# Fitting a nanobody to the sulfur carrier ThiS

A phenylalanine sits just ahead of the glycine-rich tail of ThiS, a sulfur carrier protein from Bacillota, and offered this nanobody an aromatic ring to pack against. Every structure and binding effect described here was computed, not measured.

Target: MTLNGVEKEVPGKISLLELLQQEGFQTERIAVEKNGEIIPKAAYEATWISETDKLEVVSFVGGG

Starting nanobody: QVKLEESGGGLVQAGGSLRLSCAASGRISDLEIMGWFRQTPGKERELVAAIMMEDDSTHYADSVKGRFTISRDNAKSTVYLQMNSLKPEDTAVYYCAAIIEDDAYSYWGPGTQVTVSS

Folding the sequences together gives this model.
Amino acid sequence: MTLNGVEKEVPGKISLLELLQQEGFQTERIAVEKNGEIIPKAAYEATWISETDKLEVVSFVGGG
Amino acid sequence: QVKLEESGGGLVQAGGSLRLSCAASGRISDLEIMGWFRQTPGKERELVAAIMMEDDSTHYADSVKGRFTISRDNAKSTVYLQMNSLKPEDTAVYYCAAIIEDDAYSYWGPGTQVTVSS
Repeated sequence: MTLNGVEKEVPGKISLLELLQQEGFQTERIAVEKNGEIIPKAAYEATWISETDKLEVVSFVGGG
Repeated sequence: QVKLEESGGGLVQAGGSLRLSCAASGRISDLEIMGWFRQTPGKERELVAAIMMEDDSTHYADSVKGRFTISRDNAKSTVYLQMNSLKPEDTAVYYCAAIIEDDAYSYWGPGTQVTVSS
């Protein structure tokens, strides 16, 4: 699988929520795109990551 | 359930500008994130810009930084994409997308075509 263009190995079954936590993302201020689909935060725990998935995780900046 | 409708697409010469609008209707009180994606034939959709509705924090793709600006109208559930200094590479169908707090479904508009001629 790729995360932000970087190849990574996925050990066994991992949820999107677990992957984001392992990679150190602050889930309150990100957006996640999986294979061209934006994944809502409510779906993170139920979304499974496979070896063929392409993830883009982006952070929001600015605001007040 | 939220419905999204884009407008403002069209044909423009390189170096020109367009402003896209996305109007959200339905259950809009819990909108968390709205954003713009684009897709060219044969490629996956890519995120162009996004805004958090809580505090107006933003994200831009590197390819559009400094040229595109995402904003919203506080009085309306409408998000805008101001596209300046357009290039032929910006030619795509532009989709509005939204995420609602505590909803596992993402919402998408039908898309609007932007064509930049050289």

Numbering runs sequentially along each chain, without an antibody scheme. Initially, the nanobody's CDR1 and CDR2 surrounded target Phe60, while its framework and CDR3 covered target Ile38. Each mutant was built on, and compared with, the best design so far, the incumbent. Mutated residues are always the nanobody's.

## Tyr105→Arg

Tyr105 in CDR3 only grazed target Pro40. The mutant was expected to bind about as well as the start, which remained the incumbent. Arginine was equally peripheral, suggesting that little depended on this side chain.

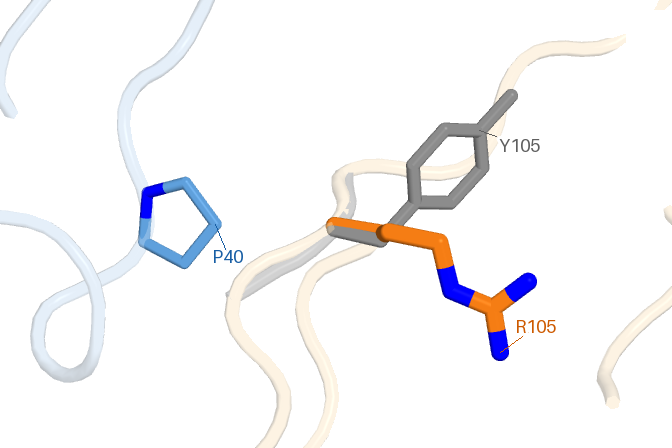
Tyr105→Arg beside target Pro40, with the old side chain gray, the new one orange and the target blue. Here and below, any dashes link polar atoms that lie close in one sampled model; the text follows the consensus of the predictions, so the two can differ.

## Met52→Leu, Ser57→Ala, Ile99→Val and Ala104→Pro

In CDR2, Met52 and Ser57 both touched target Phe60 and Arg29, the serine hydrogen-bonding to the latter. In CDR3, Ile99 lay against target Ile38 and Pro40, and Ala104 against Ala42 and Ala43.

This combination was expected to be a stronger binder and became the incumbent. Leu52 and Ala57 kept Phe60 but released Arg29, Val99 retained both contacts, and Pro104 touched Ala42. A more apolar surround may have suited Phe60, though no single mutation could be credited.

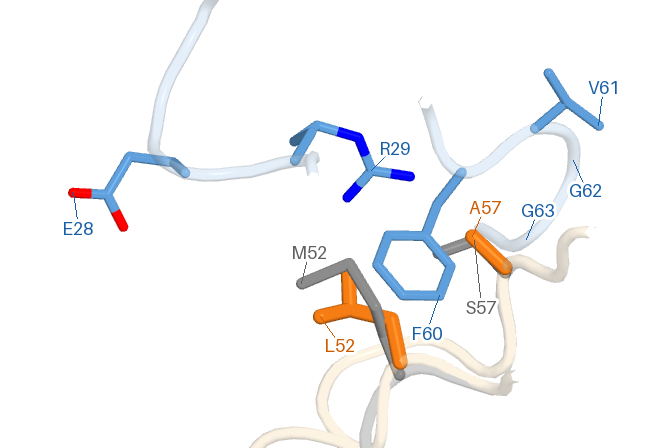
Ser57→Ala and Met52→Leu near target Arg29 and Phe60.

## Ala50→Gly and Pro104→Arg

Ala50 in CDR2 rested on target Phe60, and Pro104 on target Ala42. Predicted binding hardly moved, so the incumbent stayed. Gly50 scarcely reached the ring, while Arg104 touched both Ala42 and Ala43; a small loss and gain may have cancelled.

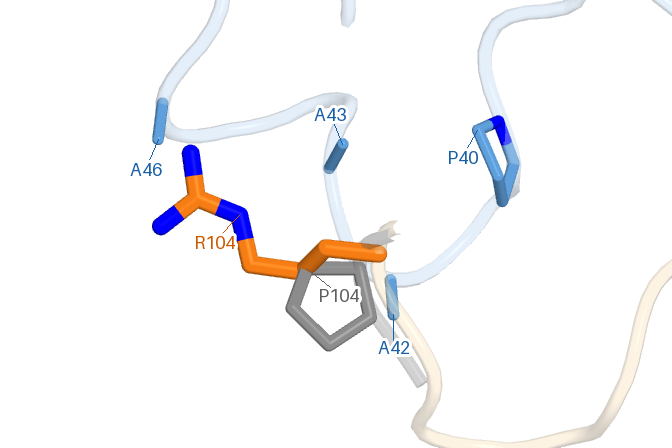
Pro104→Arg near target Ala42 and Ala43.

## Asp55→Leu, Ala57→Val, Val99→Ile and Asp103→Gln

Asp55 in CDR2 formed a salt bridge with target Arg29 and a backbone hydrogen bond with Gly64. Ala57 touched target Phe60, Val99 met Ile38 and Pro40, and Asp103 in CDR3 skimmed Pro40 and Ala42.

A much weaker binder was expected, and the mutant was discarded. It could not be placed reliably on the target, so its contacts were unknown. Removing the charge that paired with Arg29 was one plausible cause.

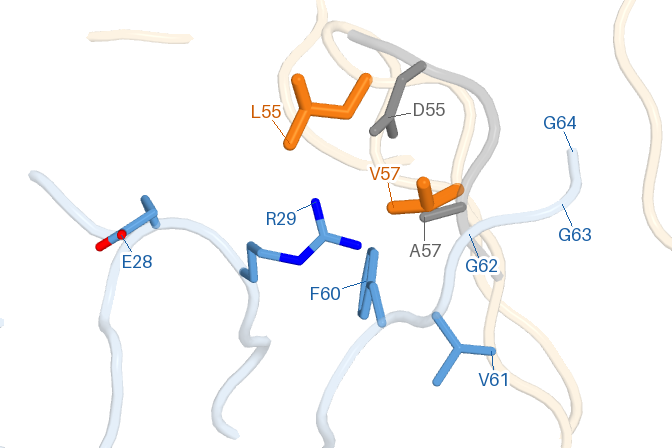
Ala57→Val and Asp55→Leu with target Arg29, Phe60 and Gly64.

## Ile33→Phe and Glu54→Arg

Ile33 in CDR1 leaned on target Phe60, whereas Glu54 in CDR2 had no lasting partner. The pair was expected to make a stronger binder and was carried forward. Phe33 spanned target Ala31 and Phe60, plausibly covering more apolar surface, and framework Glu44 gained a salt bridge to target Lys54. Arg54 made no stable contact here, but its contribution could not be separated.

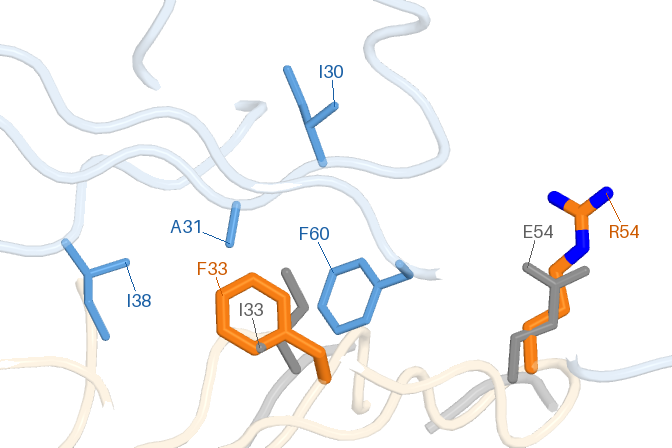
Ile33→Phe and Glu54→Arg, shown with target Ala31 and Phe60.

## Leu52→Phe, Ala57→Ser, Asp102→Gly and Pro104→Glu

Leu52 contacted target Phe60, and Ala57 now touched both Phe60 and Val61. In CDR3, Asp102 brushed target Ala42, while Pro104 met Ala42 and Ala43.

The mutant was expected to be a weaker binder and was dropped. Phe52 and Ser57 both reached Arg29, Gly102 stayed marginal, and Glu104 lost Ala43. The contacts gave no clear explanation, although losing proline and adding glycine could have loosened CDR3.

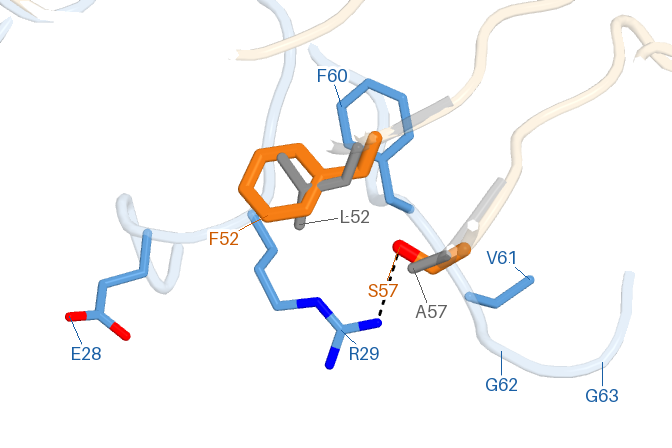
Ala57→Ser and Leu52→Phe near target Arg29, Phe60 and Val61.

## Asp55→Asn and Asp103→Arg

Asp55 held target Arg29 and Gly64, while Asp103 lay at the fringe of Pro40 and Ala42. Expected to be a weaker binder, this mutant did not replace the incumbent. Neutral Asn55 preserved the backbone bond but not the salt bridge, the likelier cost, since Arg103 remained peripheral.

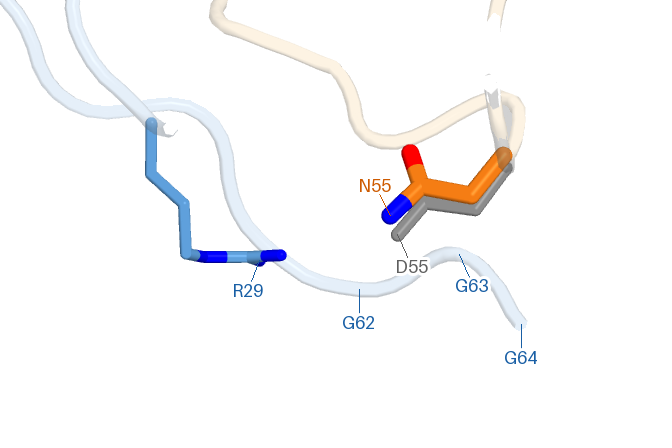
Asp55→Asn beside target Arg29 and Gly64.

## Leu52→Trp

Leu52 sat against target Phe60. With tryptophan, binding was expected to be essentially unchanged, and leucine was retained. The indole reached Arg29 as well as Phe60, while nanobody Glu44 lost its salt bridge. There seemed to be room for bulk, but no net reward.

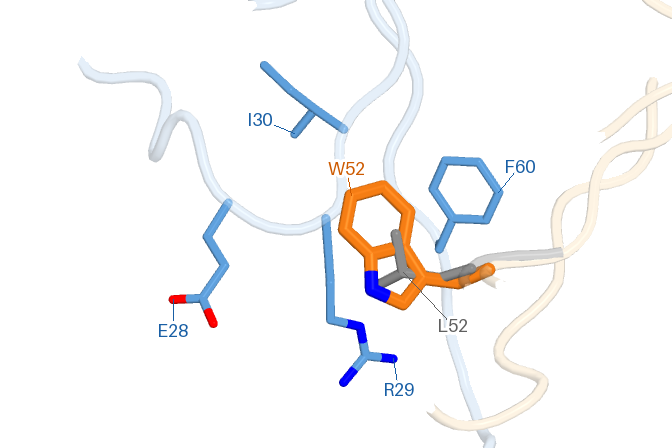
Leu52→Trp near target Arg29 and Phe60.

## Leu52→Ser and His59→Pro

Leu52 covered target Phe60, and His59 in CDR2 lay on target Val58. The result was expected to be a far weaker binder and was set aside. Both new residues touched Phe60, and Pro59 kept Val58, but the backbone bonds from nanobody Asp55 to Gly64 and Thr58 to Val61 disappeared. Proline may have distorted CDR2, while serine offered little apolar surface.

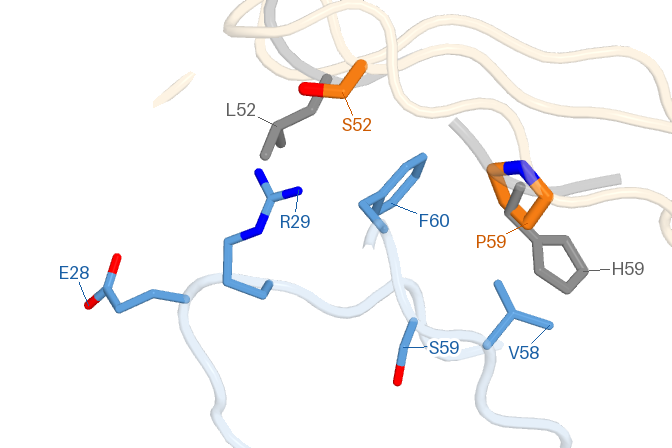
His59→Pro and Leu52→Ser with target Val58 and Phe60.

## Ile100→Leu

Ile100 in CDR3 had no persistent contact with the target. Its isomer was expected to give a stronger binder, and became part of the incumbent. Leu100 made no stable contact either, but neighbouring Glu101 gained a salt bridge to target Lys41, despite also approaching the like-charged Glu28. The benefit was probably indirect, through the shape of the loop.

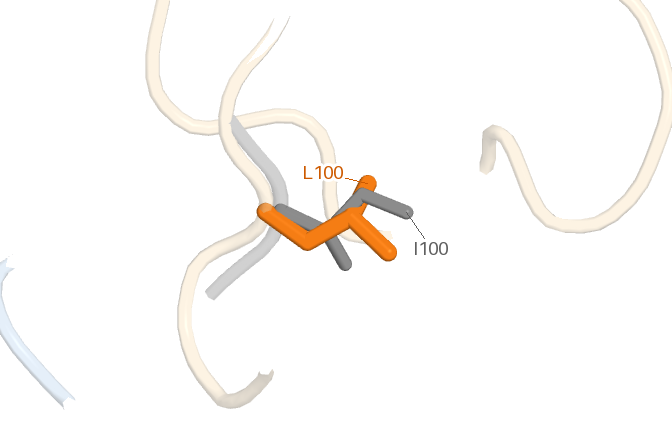
Ile100→Leu, with no target residue near enough to draw.

## Asp30→Glu

Asp30 in CDR1 lacked a regular partner on the target. No real change in binding was expected, and the incumbent stood. Glutamate kept the charge and likewise found nothing to hold.

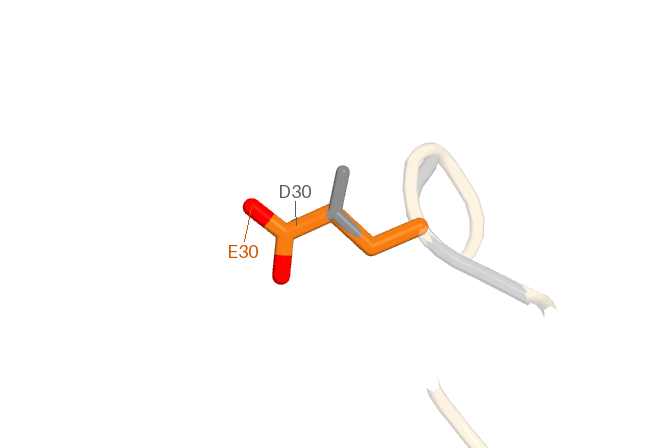
Asp30→Glu, with no target residue within drawing distance.

## Ala57→Ile and Glu101→Trp

Ala57 nestled against target Phe60 and Val61, and Glu101 paired with target Lys41 near Glu28. This mutant was rejected, being expected to be a much weaker binder. Ile57 touched Phe60 and Gly62, Trp101 merely packed against Lys41, and nanobody Asp55 lost both Arg29 and Gly64. The branched side chain may have pushed the target's tail away, although the lost Glu101 charge could also have mattered.

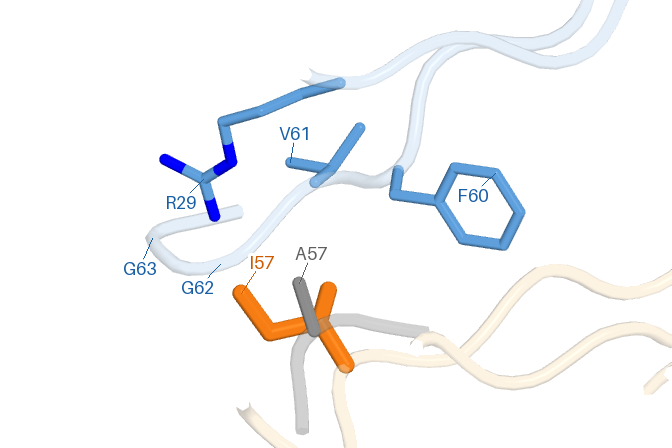
Ala57→Ile beside target Phe60, Val61 and Gly62.

## Leu52→Ala

Leu52 again started in contact with target Phe60. Alanine alone was expected to make a far weaker binder, so leucine stayed. Ala52 still touched the ring, but the salt bridges from nanobody Glu44 and Glu101 vanished. Given that tryptophan was tolerated, this position appeared to need substantial hydrophobic volume.

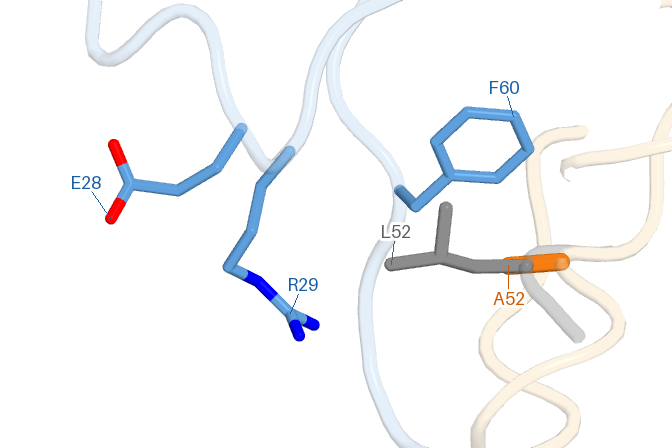
Leu52→Ala near target Arg29 and Phe60.

## Asp55→Thr and Ser106→Thr

Asp55 linked target Arg29 and Gly64, and Ser106 in CDR3 touched target Ile38. The expectation was a weaker binder, and neither mutation was kept. Thr106 preserved its contact, while Thr55, like asparagine earlier, held only the backbone bond. The missing salt bridge was again a suspect, alongside lost framework bonds to target Lys54 and Gly36.

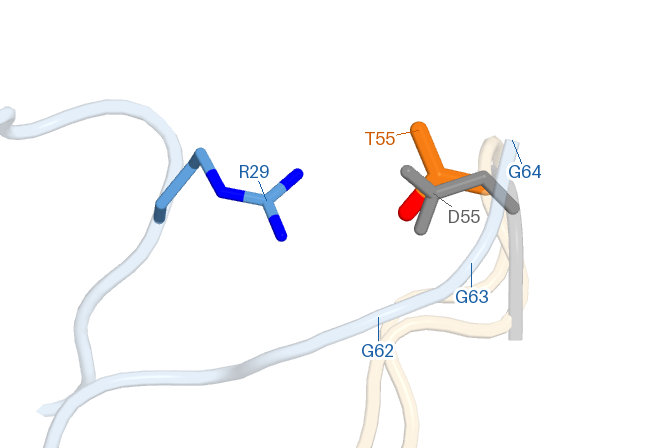
Asp55→Thr beside target Arg29 and Gly64.

## Asp55→Glu

This mutation lengthened the acid that paired with target Arg29 and bonded to Gly64. It was expected to yield a much weaker binder and was not adopted. Glu55 retained the backbone bond but missed Arg29. Charge alone was apparently insufficient: the carboxylate seemed to need aspartate's shorter reach.

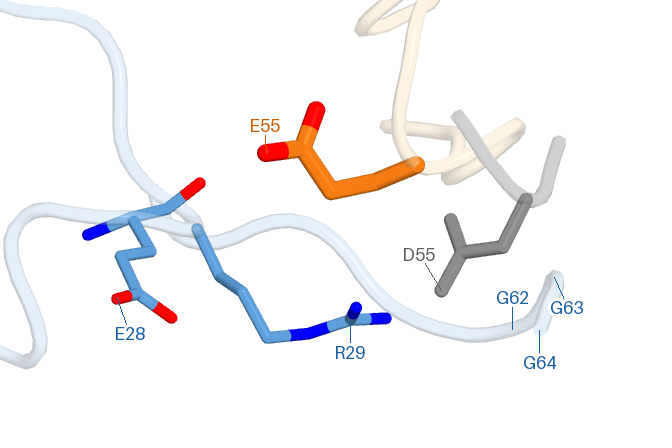
Asp55→Glu near target Arg29 and Gly64.

## Phe33→Leu, Leu52→Phe, Thr58→Leu and Ser106→Arg

Phe33 covered target Ala31 and Phe60, Leu52 touched Phe60, Thr58 in CDR2 bonded backbone to backbone with Val61, and Ser106 met Ile38. A far weaker binder was expected, leaving the incumbent in place. No trustworthy arrangement of the complex emerged, so the damage could not be traced to any one mutation.

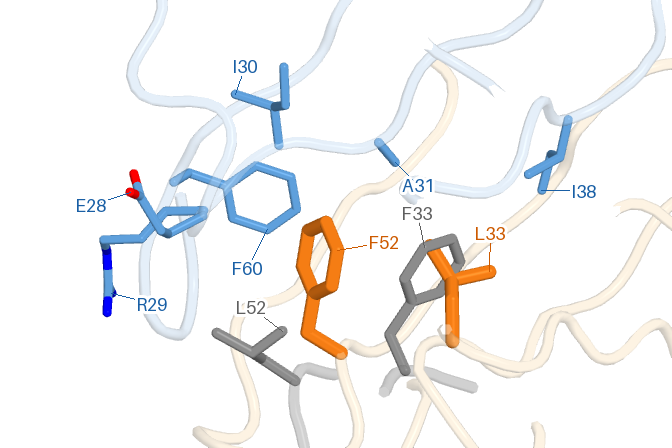
Leu52→Phe and Phe33→Leu with target Ala31 and Phe60.

## Met34→Val and Ala50→Leu

Met34 in CDR1 made no consistent contact, while Ala50 touched target Phe60. Together the mutations were expected to give a stronger binder, which took over as incumbent. Leu50 plausibly filled more space against the ring. Val34 stayed out of contact, though an internal effect could not be excluded.

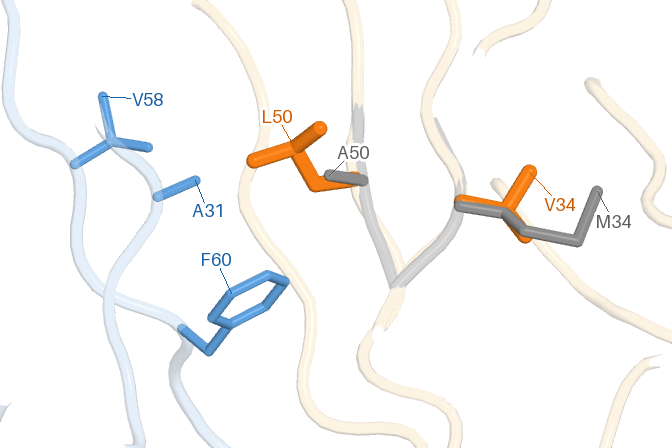
Ala50→Leu and Met34→Val, shown with target Ala31, Val58 and Phe60.

## Asp56→Val and Ser106→Asn

Asp56 in CDR2 only brushed target Gly63, and Ser106 rested on Ile38. The mutant was expected to be a weaker binder and was passed over. Val56 remained marginal, and Asn106 even added a hydrogen bond to the Ile38 backbone, so the contacts left the decline unexplained.

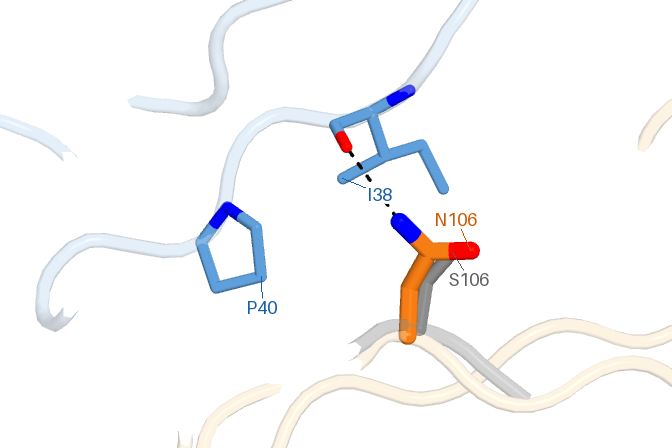
Ser106→Asn beside target Ile38 and Pro40.

## What ThiS asked of a binder

The overall best was the incumbent completed by Met34→Val and Ala50→Leu, expected to be a far stronger binder than the start.

Final nanobody: QVKLEESGGGLVQAGGSLRLSCAASGRISDLEFVGWFRQTPGKERELVALILMRDDATHYADSVKGRFTISRDNAKSTVYLQMNSLKPEDTAVYYCAAVLEDDPYSYWGPGTQVTVSS

It also carried Phe33, Leu52, Arg54, Ala57, Val99, Leu100 and Pro104. In its confidently modelled interface, Arg54 formed a salt bridge with target Glu28, although it also lay near the like-charged Arg29.

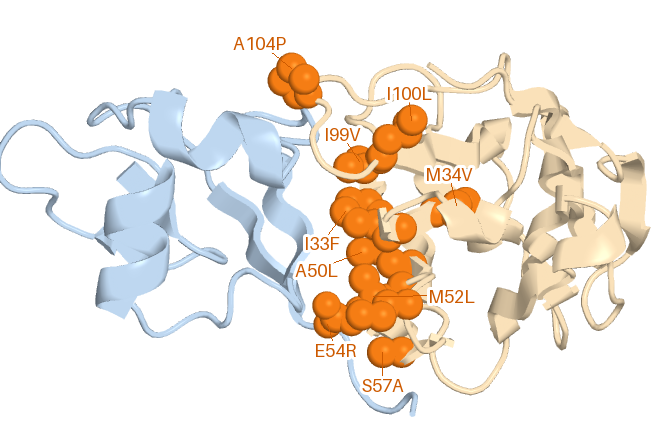
The final complex, with the target pale blue, the nanobody pale orange and side chains differing from the start as orange spheres.

The predictions favored a hydrophobic enclosure for target Phe60, built from nanobody Phe33, Leu50, Leu52 and a small Ala57. Beside it, they favored aspartate at position 55 to meet target Arg29, with backbone bonds from Asp55 and Thr58 securing the target's tail. Nanobody Phe37, Ser106 and Trp108 covered target Ile38, Val99 met Pro40, and Leu47 and His59 lay on Val58. Salt bridges from nanobody Arg45 to target Glu37 and from Glu101 to Lys41 completed the interface.

The clearest predicted penalties came from shrinking Leu52 or lengthening Asp55. Neutral residues at 55, branched ones at 57 and proline at 59 also looked best avoided, although each was tested only alongside other mutations.